Researcher: The surface this antibody Fv covers is a patch of strands and neighbouring loops on Gar1, an H/ACA RNA-protein complex protein from Ferroplasmaceae.

The target sequence is: MKYECQIVHKRNNEILIRINNCLNLHGKIYDSNEKAIGRITRILGPVSNPYALAYLASVDYSPEKVYVKC

The starting binder is: VH: EVTLKESGPALVKPTQTLTLTCTFSGFSLNDHRIAVGWIRQPPGKALEWLANIYYDDSKFYNPSLKNRLTISKDTSKNQVVLTMTNMDPVDTATYYCARAYQEIFDVWGQGTMVTVSS VL: DIQMTQSPSSLSASVGDRVTITCLASEDIALFLAWYQQKPGKAPKLLIYAASSLQSGVPSRFSGSGSGTDYTLTISSLQPEDFATYYCQQSYGEPWTFGGGTKVEIK

Folding the sequences together gives this model.
Amino acid sequence: MKYECQIVHKRNNEILIRINNCLNLHGKIYDSNEKAIGRITRILGPVSNPYALAYLASVDYSPEKVYVKC
Amino acid sequence: EVTLKESGPALVKPTQTLTLTCTFSGFSLNDHRIAVGWIRQPPGKALEWLANIYYDDSKFYNPSLKNRLTISKDTSKNQVVLTMTNMDPVDTATYYCARAYQEIFDVWGQGTMVTVSS
Amino acid sequence: DIQMTQSPSSLSASVGDRVTITCLASEDIALFLAWYQQKPGKAPKLLIYAASSLQSGVPSRFSGSGSGTDYTLTISSLQPEDFATYYCQQSYGEPWTFGGGTKVEIK
């Protein structure tokens, strides 16, 4: 099951994303074509409204949205 | 500058448990983008990944060796420890620890040769 | 497990030659690929990460390319110090796996 995550902030290859009900520290993040494009490195925020820090595999990736799989 | 150094016995008898320590400097395991991993290389053969440990104590093991491996860390000492049970002559190899930054082993220790022999 | 098939297993070339080493992954690894150089008796050294990004301090004669399952390391003009064994490695899935290596010998 994949869930769409809003990108809140991007700096170089690092992004802050809003996650919901799908929490896998060190899990992959995907583009709309189910291609893995990065990985979650840290979970932040309260349990009811969590965020994740992630990196994108390339600085040249500029996705509008990312997806996580649970 | 980032350095890592492996320490442990050079000779282990079959069935014994190997304990290796990686002592590192120039970085901290408090960084969420960093892991320390262990890789081995039998003489004349390819590299084989063994395990990673992250800042949050998340641990990942090579599934073919999972029942024999334990990785742990002591962040205050800048150390990561690998234990491997039930050693066999086929486990004779050079053992490396390395820093993984965003899943890339960018700095390696010099390696330590471990021989498993009667 | 994701298998990494590296070819050739060895090659001989002259100084100044263009050298190409290939690495085939058993499934799409989405640019999660690194190339390492290892000289006899030494630890591996990172050359290329993210399939095509050159690590700091690595000479520009080294380059990486590829996507999906097919990846290539190229040395545009082989130098005497490039005598080494080269490994590819995927970090897309656990276990992380290495290619079997390519030994490069200078004629």

Modeller: The structures are predicted and the binding outcomes are computed from their interfaces, so nothing here is measured. Numbering runs sequentially along each chain. H: and L: mark the binder's heavy and light chains, and residues without a prefix belong to Gar1. Each mutant is compared with the parent sequence, meaning the best design so far.

Researcher: Is L:E94R, in CDR-L3, harmful or helpful to the complex?

Modeller: It is predicted to be very harmful. L:Glu94 forms a salt bridge with Arg39, and the mutant cannot be placed reliably on the target. Putting a positive charge opposite Arg39 probably turns attraction into repulsion.

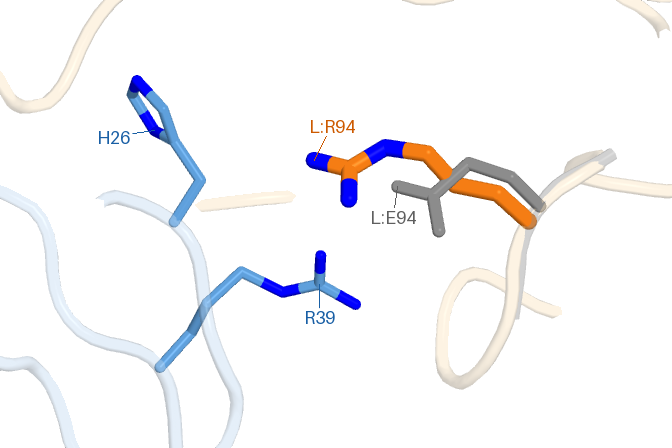
L:E94R overlaid on the parent's pose near Gar1 His26 and Arg39, with the old side chain gray, the new one orange and target residues blue. In every panel, a dashed line is a polar contact in that particular model; the discussion ignores those that don't recur across predictions.

Researcher: Might H:E103I, in CDR-H3, be expected to bind more poorly?

Modeller: Yes, far poorer binding is expected. H:Glu103 lies against Arg39 and Tyr55 and pairs with the arginine's charge. With isoleucine, no dependable binding arrangement emerges, plausibly because a hydrocarbon side chain cannot supply that salt bridge.

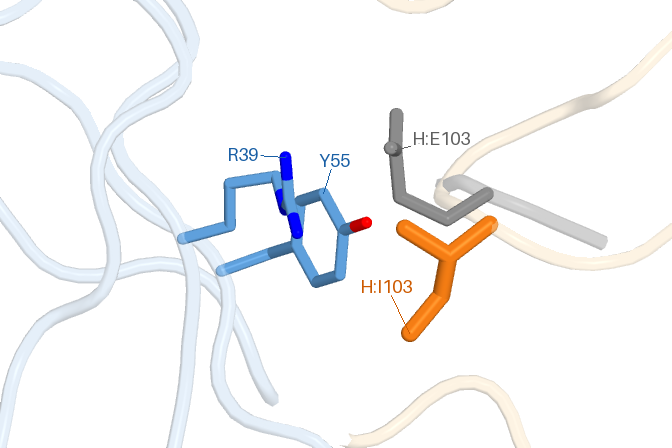
H:E103I beside Gar1 Arg39 and Tyr55.

Researcher: How does H:Q102P, one position earlier, compare with the parent sequence?

Modeller: It is predicted to underperform badly. H:Gln102 hydrogen-bonds to Asn13 and Glu14, rests on Tyr55 and bonds to that tyrosine through its own backbone. Proline lacks both the side-chain amide and the backbone NH, and it constrains the loop. Any of these could explain why the mutant's placement is uncertain.

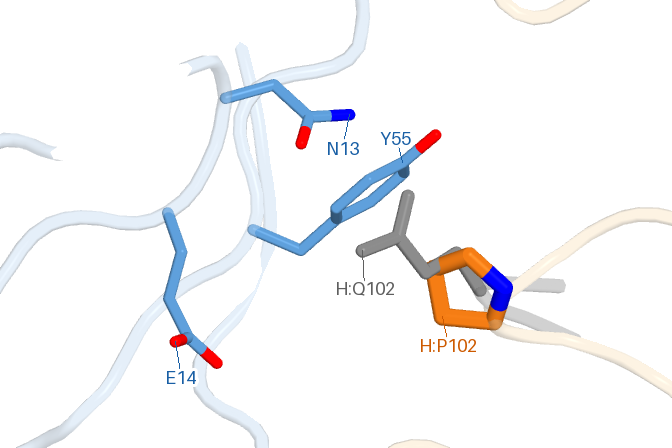
H:Q102P with Gar1 Asn13, Glu14 and Tyr55.

Researcher: Does L:A30S, in CDR-L1, retain, exceed or fall short of the parent's binding?

Modeller: It exceeds it in the prediction, and joins the parent sequence. Alanine and serine both sit against Ala36. Serine adds a hydroxyl with little extra bulk, but the contacts do not explain the gain.

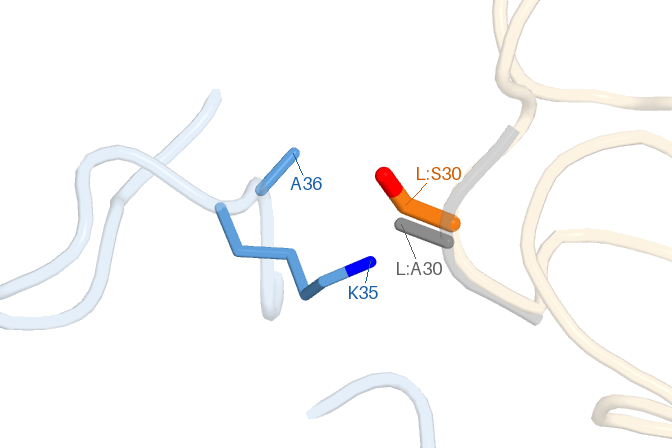
L:A30S near Gar1 Lys35 and Ala36.

Researcher: Does L:G93D, in CDR-L3, help or harm the complex?

Modeller: It is predicted to help, and is carried forward. The glycine has no consistent contact with Gar1, whereas aspartate forms a salt bridge with Lys28. Nearby, L:Ser30 now touches Lys35, while L:Asp28 loses a salt bridge to that lysine. Giving Lys28 an acidic partner seems to be worth the exchange.

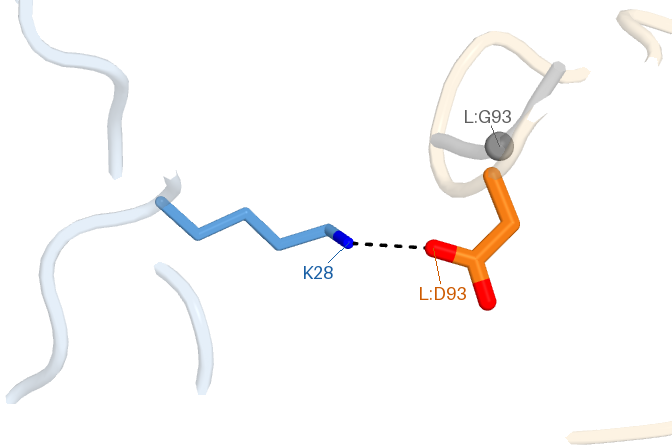
L:G93D with Gar1 Lys28.

Researcher: Should we expect poorer binding from H:Q102S?

Modeller: Yes, predicted binding is much poorer, with no trustworthy model of the complex. Serine keeps a backbone NH and is polar, but is probably too short to reproduce glutamine's bonds to Asn13 and Glu14 or its contact with Tyr55. Taken with the proline mutant, this suggests that the side chain itself matters.

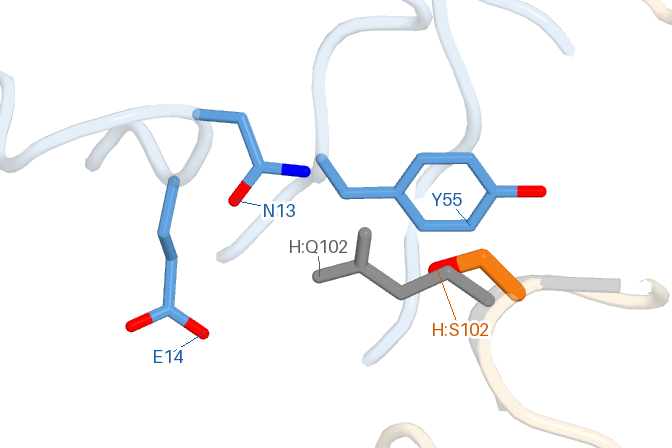
H:Q102S near Gar1 Asn13, Glu14 and Tyr55.

Researcher: How does L:Y92F, in CDR-L3, affect the binder?

Modeller: It is expected to match the parent, which keeps tyrosine. Either ring lies against Lys28 and Ala36, and the backbone hydrogen bond to Lys28 persists, although the one to Arg39 is lost. The tyrosine hydroxyl appears dispensable.

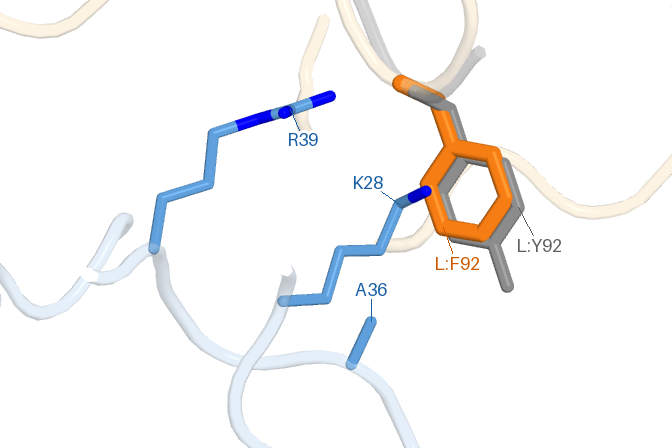
L:Y92F with Gar1 Lys28, Ala36 and Arg39.

Researcher: Does the neighbouring replacement L:S91N retain, exceed or fall short of the parent's binding?

Modeller: Predicted binding is retained, and serine stays. This position bonds to Arg39 through its backbone, which either residue can do. Elsewhere, L:Ser30 gains a hydrogen bond to the Ala36 backbone and H:Gln102 loses its bond to Glu14, changes that may offset each other.

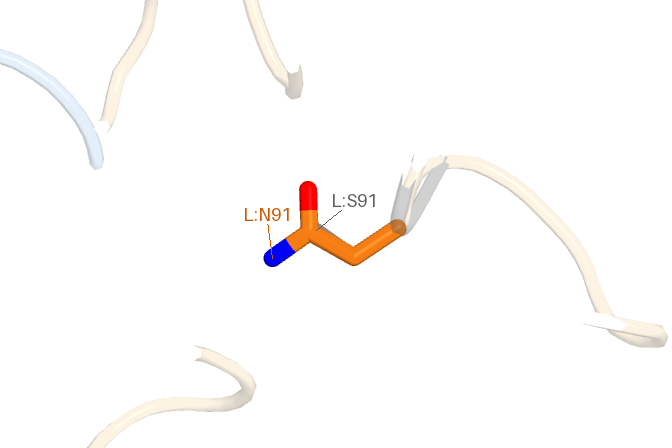
L:S91N, with no Gar1 residue close enough to be drawn.

Researcher: Is H:R33D, in CDR-H1, harmful or helpful?

Modeller: Harmful, according to the prediction. The arginine forms a salt bridge with Glu14; aspartate touches Thr41 but brings a negative charge close to that glutamate. The hydrogen bond from H:His32 to Thr41 and the backbone bond from H:Gln102 to Tyr55 also disappear, and CDR-L1 contacts shift. Repulsion probably disturbs the surrounding fit.

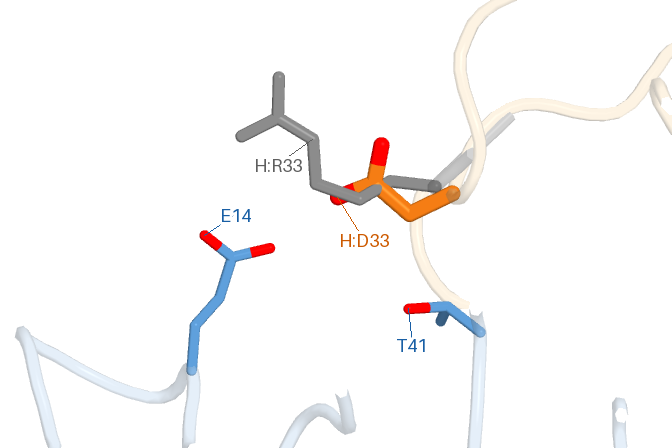
H:R33D beside Gar1 Glu14 and Thr41.

Researcher: Might L:S30W bind more poorly?

Modeller: Yes, much weaker binding is expected. Tryptophan touches Lys35 and Ala36 just as serine does, so the contacts alone offer no explanation. Since alanine and serine both fare better, the large indole may be hard to accommodate.

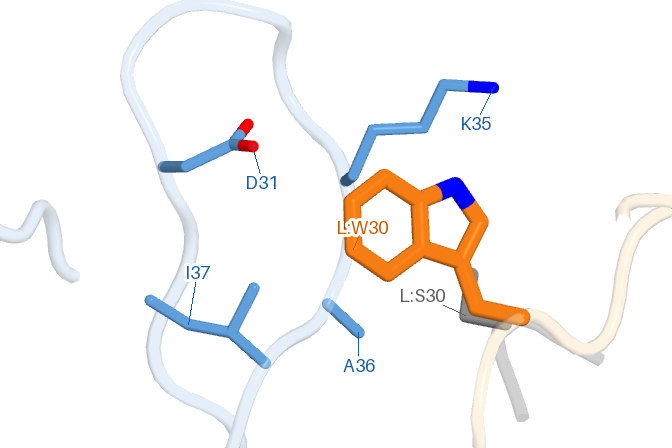
L:S30W with Gar1 Asp31, Lys35, Ala36 and Ile37.

Researcher: How does H:H32A, in CDR-H1, measure up to the parent sequence?

Modeller: It is predicted to underperform by a wide margin. H:His32 hydrogen-bonds to Thr41 and nestles against Thr41, Arg42 and Leu53 on the target's strands. The mutant has no clear docking position, presumably because a methyl group can neither fill that space nor make the bond.

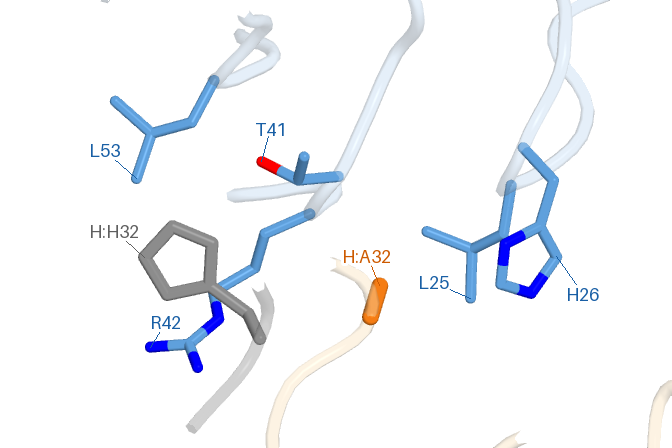
H:H32A with Gar1 residues including Thr41, Arg42 and Leu53.

Researcher: Does H:E103D retain, exceed or fall short of the parent's binding?

Modeller: Its computed binding exceeds the parent's, so it becomes the parent sequence. In the design it replaces, H:Glu103 touches Arg39 and Tyr55 and hydrogen-bonds to Tyr55, but no longer shows the salt bridge seen at the start. Aspartate makes that bridge to Arg39 while keeping both the bond and the packing with Tyr55. The shorter side chain seems to position the charge better.

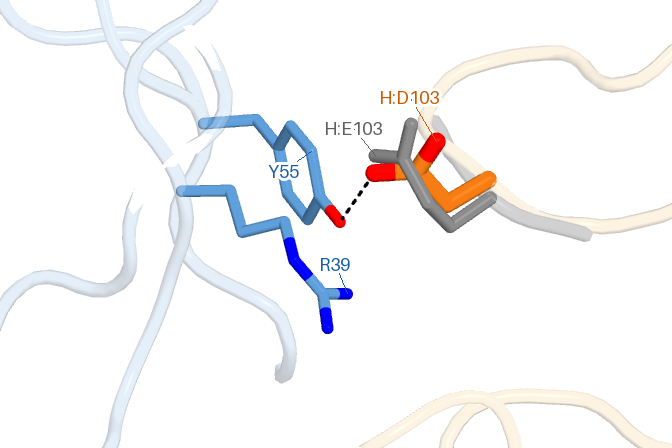
H:E103D near Gar1 Arg39 and Tyr55.

Researcher: Does H:D103F harm or help the complex?

Modeller: It is predicted to harm it severely, leaving the binder's placement unresolved. A phenyl ring could in principle stack on arginine or tyrosine, but it cannot reproduce the salt bridge to Arg39 or the hydrogen bond to Tyr55. As with isoleucine, hydrophobic bulk looks like a poor substitute.

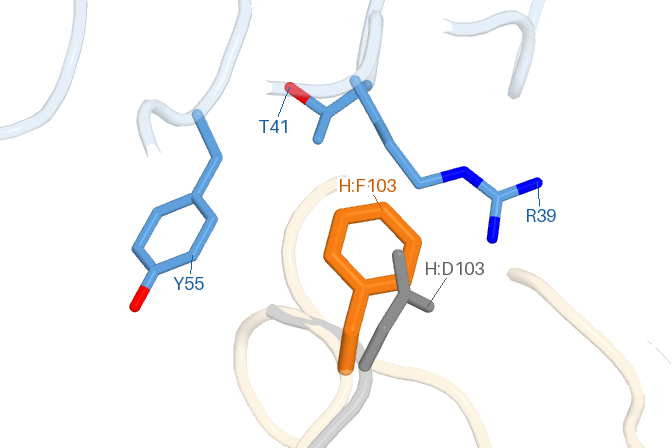
H:D103F with Gar1 Arg39, Thr41 and Tyr55.

Researcher: Would H:Y55N, in CDR-H2, be expected to weaken binding?

Modeller: No, predicted binding is similar, and the parent is unchanged. The binder's H:Tyr55 hydrogen-bonds to the backbone of Thr41, while asparagine makes no lasting contact with Gar1. That bond apparently contributes little.

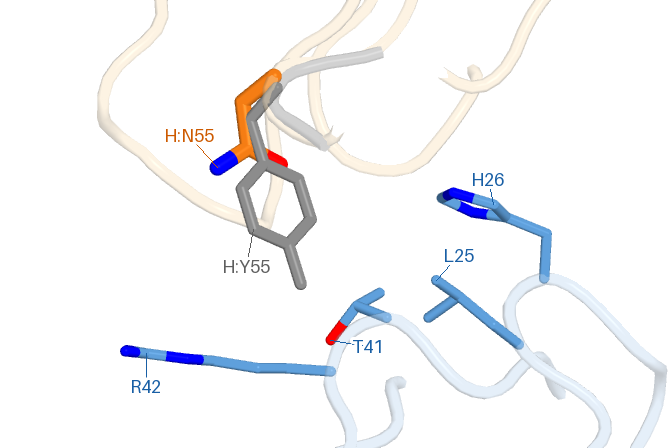
H:Y55N near Gar1 Leu25, His26, Thr41 and Arg42.

Researcher: How does H:H32L compare with the parent sequence?

Modeller: It is expected to do far worse. Leucine still touches Arg42 but loses histidine's hydrogen bond to Thr41 and its packing with Thr41 and Leu53. Together with the alanine mutant, this implies that the site needs more than volume, probably the flat shape and polarity of the imidazole.

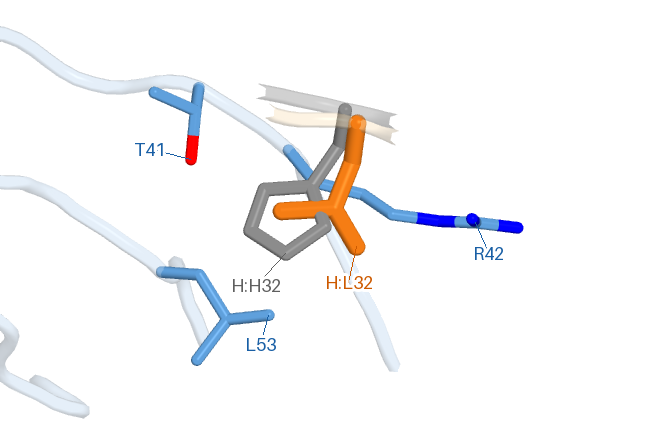
H:H32L beside Gar1 Thr41, Arg42 and Leu53.

Researcher: Does L:F32Y, in CDR-L1, retain, exceed or fall short of the parent's binding?

Modeller: It falls far short in the prediction. Phenylalanine covers Ala36, Gly38, Arg39 and Ala57. Tyrosine keeps the alanine contacts and gains a hydrogen bond to the Gly38 backbone, but stops packing against Gly38 and Arg39. The hydroxyl may push the ring out of a close fit, costing more than the new bond returns.

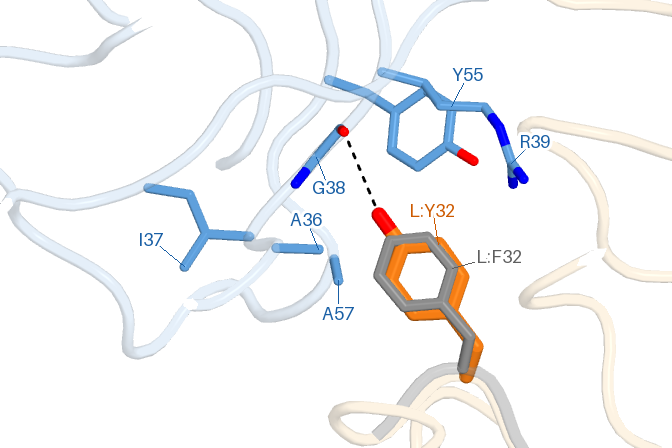
L:F32Y with Gar1 residues including Ala36, Gly38, Arg39 and Ala57.

Researcher: Is H:D103Q harmful or helpful?

Modeller: It is modelled as very harmful. Glutamine lies against Arg39 and Tyr55, but aspartate's salt bridge and hydrogen bond are both gone. Glutamine is about the size of glutamate, which is tolerated here, so the missing charge is the likeliest cause.

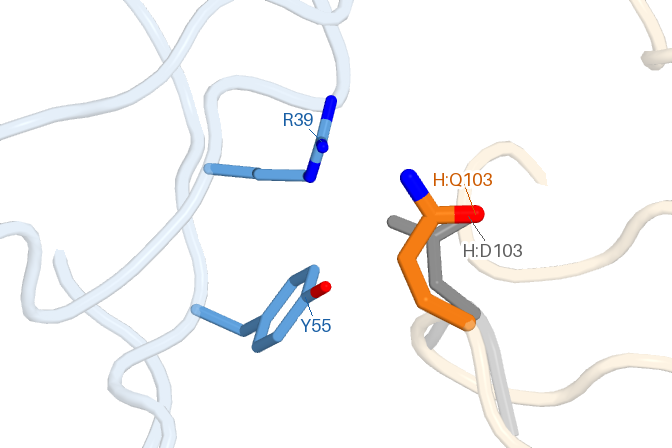
H:D103Q beside Gar1 Arg39 and Tyr55.

Researcher: Which design is best overall?

Modeller: The one carrying L:A30S/L:G93D/H:E103D. It is predicted to bind far better than the starting design, and its interface is modelled with confidence.

Its sequence is: VH: EVTLKESGPALVKPTQTLTLTCTFSGFSLNDHRIAVGWIRQPPGKALEWLANIYYDDSKFYNPSLKNRLTISKDTSKNQVVLTMTNMDPVDTATYYCARAYQDIFDVWGQGTMVTVSS VL: DIQMTQSPSSLSASVGDRVTITCLASEDISLFLAWYQQKPGKAPKLLIYAASSLQSGVPSRFSGSGSGTDYTLTISSLQPEDFATYYCQQSYDEPWTFGGGTKVEIK

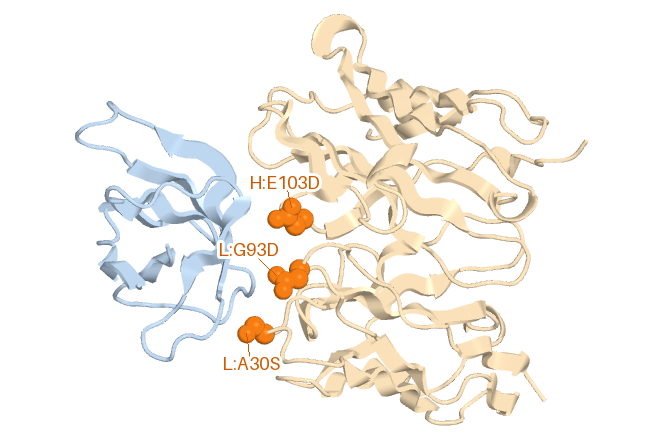
The whole final complex, with Gar1 pale blue, the binder pale orange and the side chains that differ from the start as orange spheres.

Researcher: What does this target want from a binder?

Modeller: The predictions favor complementary charges: an acid at H:103 for Arg39, preferably aspartate, another aspartate at L:93 for Lys28, and arginine at H:33 for Glu14. They also favor glutamate over arginine at L:94, although its starting salt bridge is absent from the final model. Along the strands, the interface appears to rest on H:His32 against Thr41, Arg42 and Leu53, on H:Gln102 reaching Asn13, Glu14 and Tyr55, and on the plain ring of L:Phe32 over Gly38. A small residue suits L:30, with serine the best of those tried.

There is some freedom at L:91 and L:92, which hydrogen-bond through the backbone, and at H:55. The predictions argue against reversing the paired charges, neutralizing H:103, shortening or constraining H:102, and putting an aliphatic residue at H:32, a bulky one at L:30 or a hydroxyl on the L:32 ring.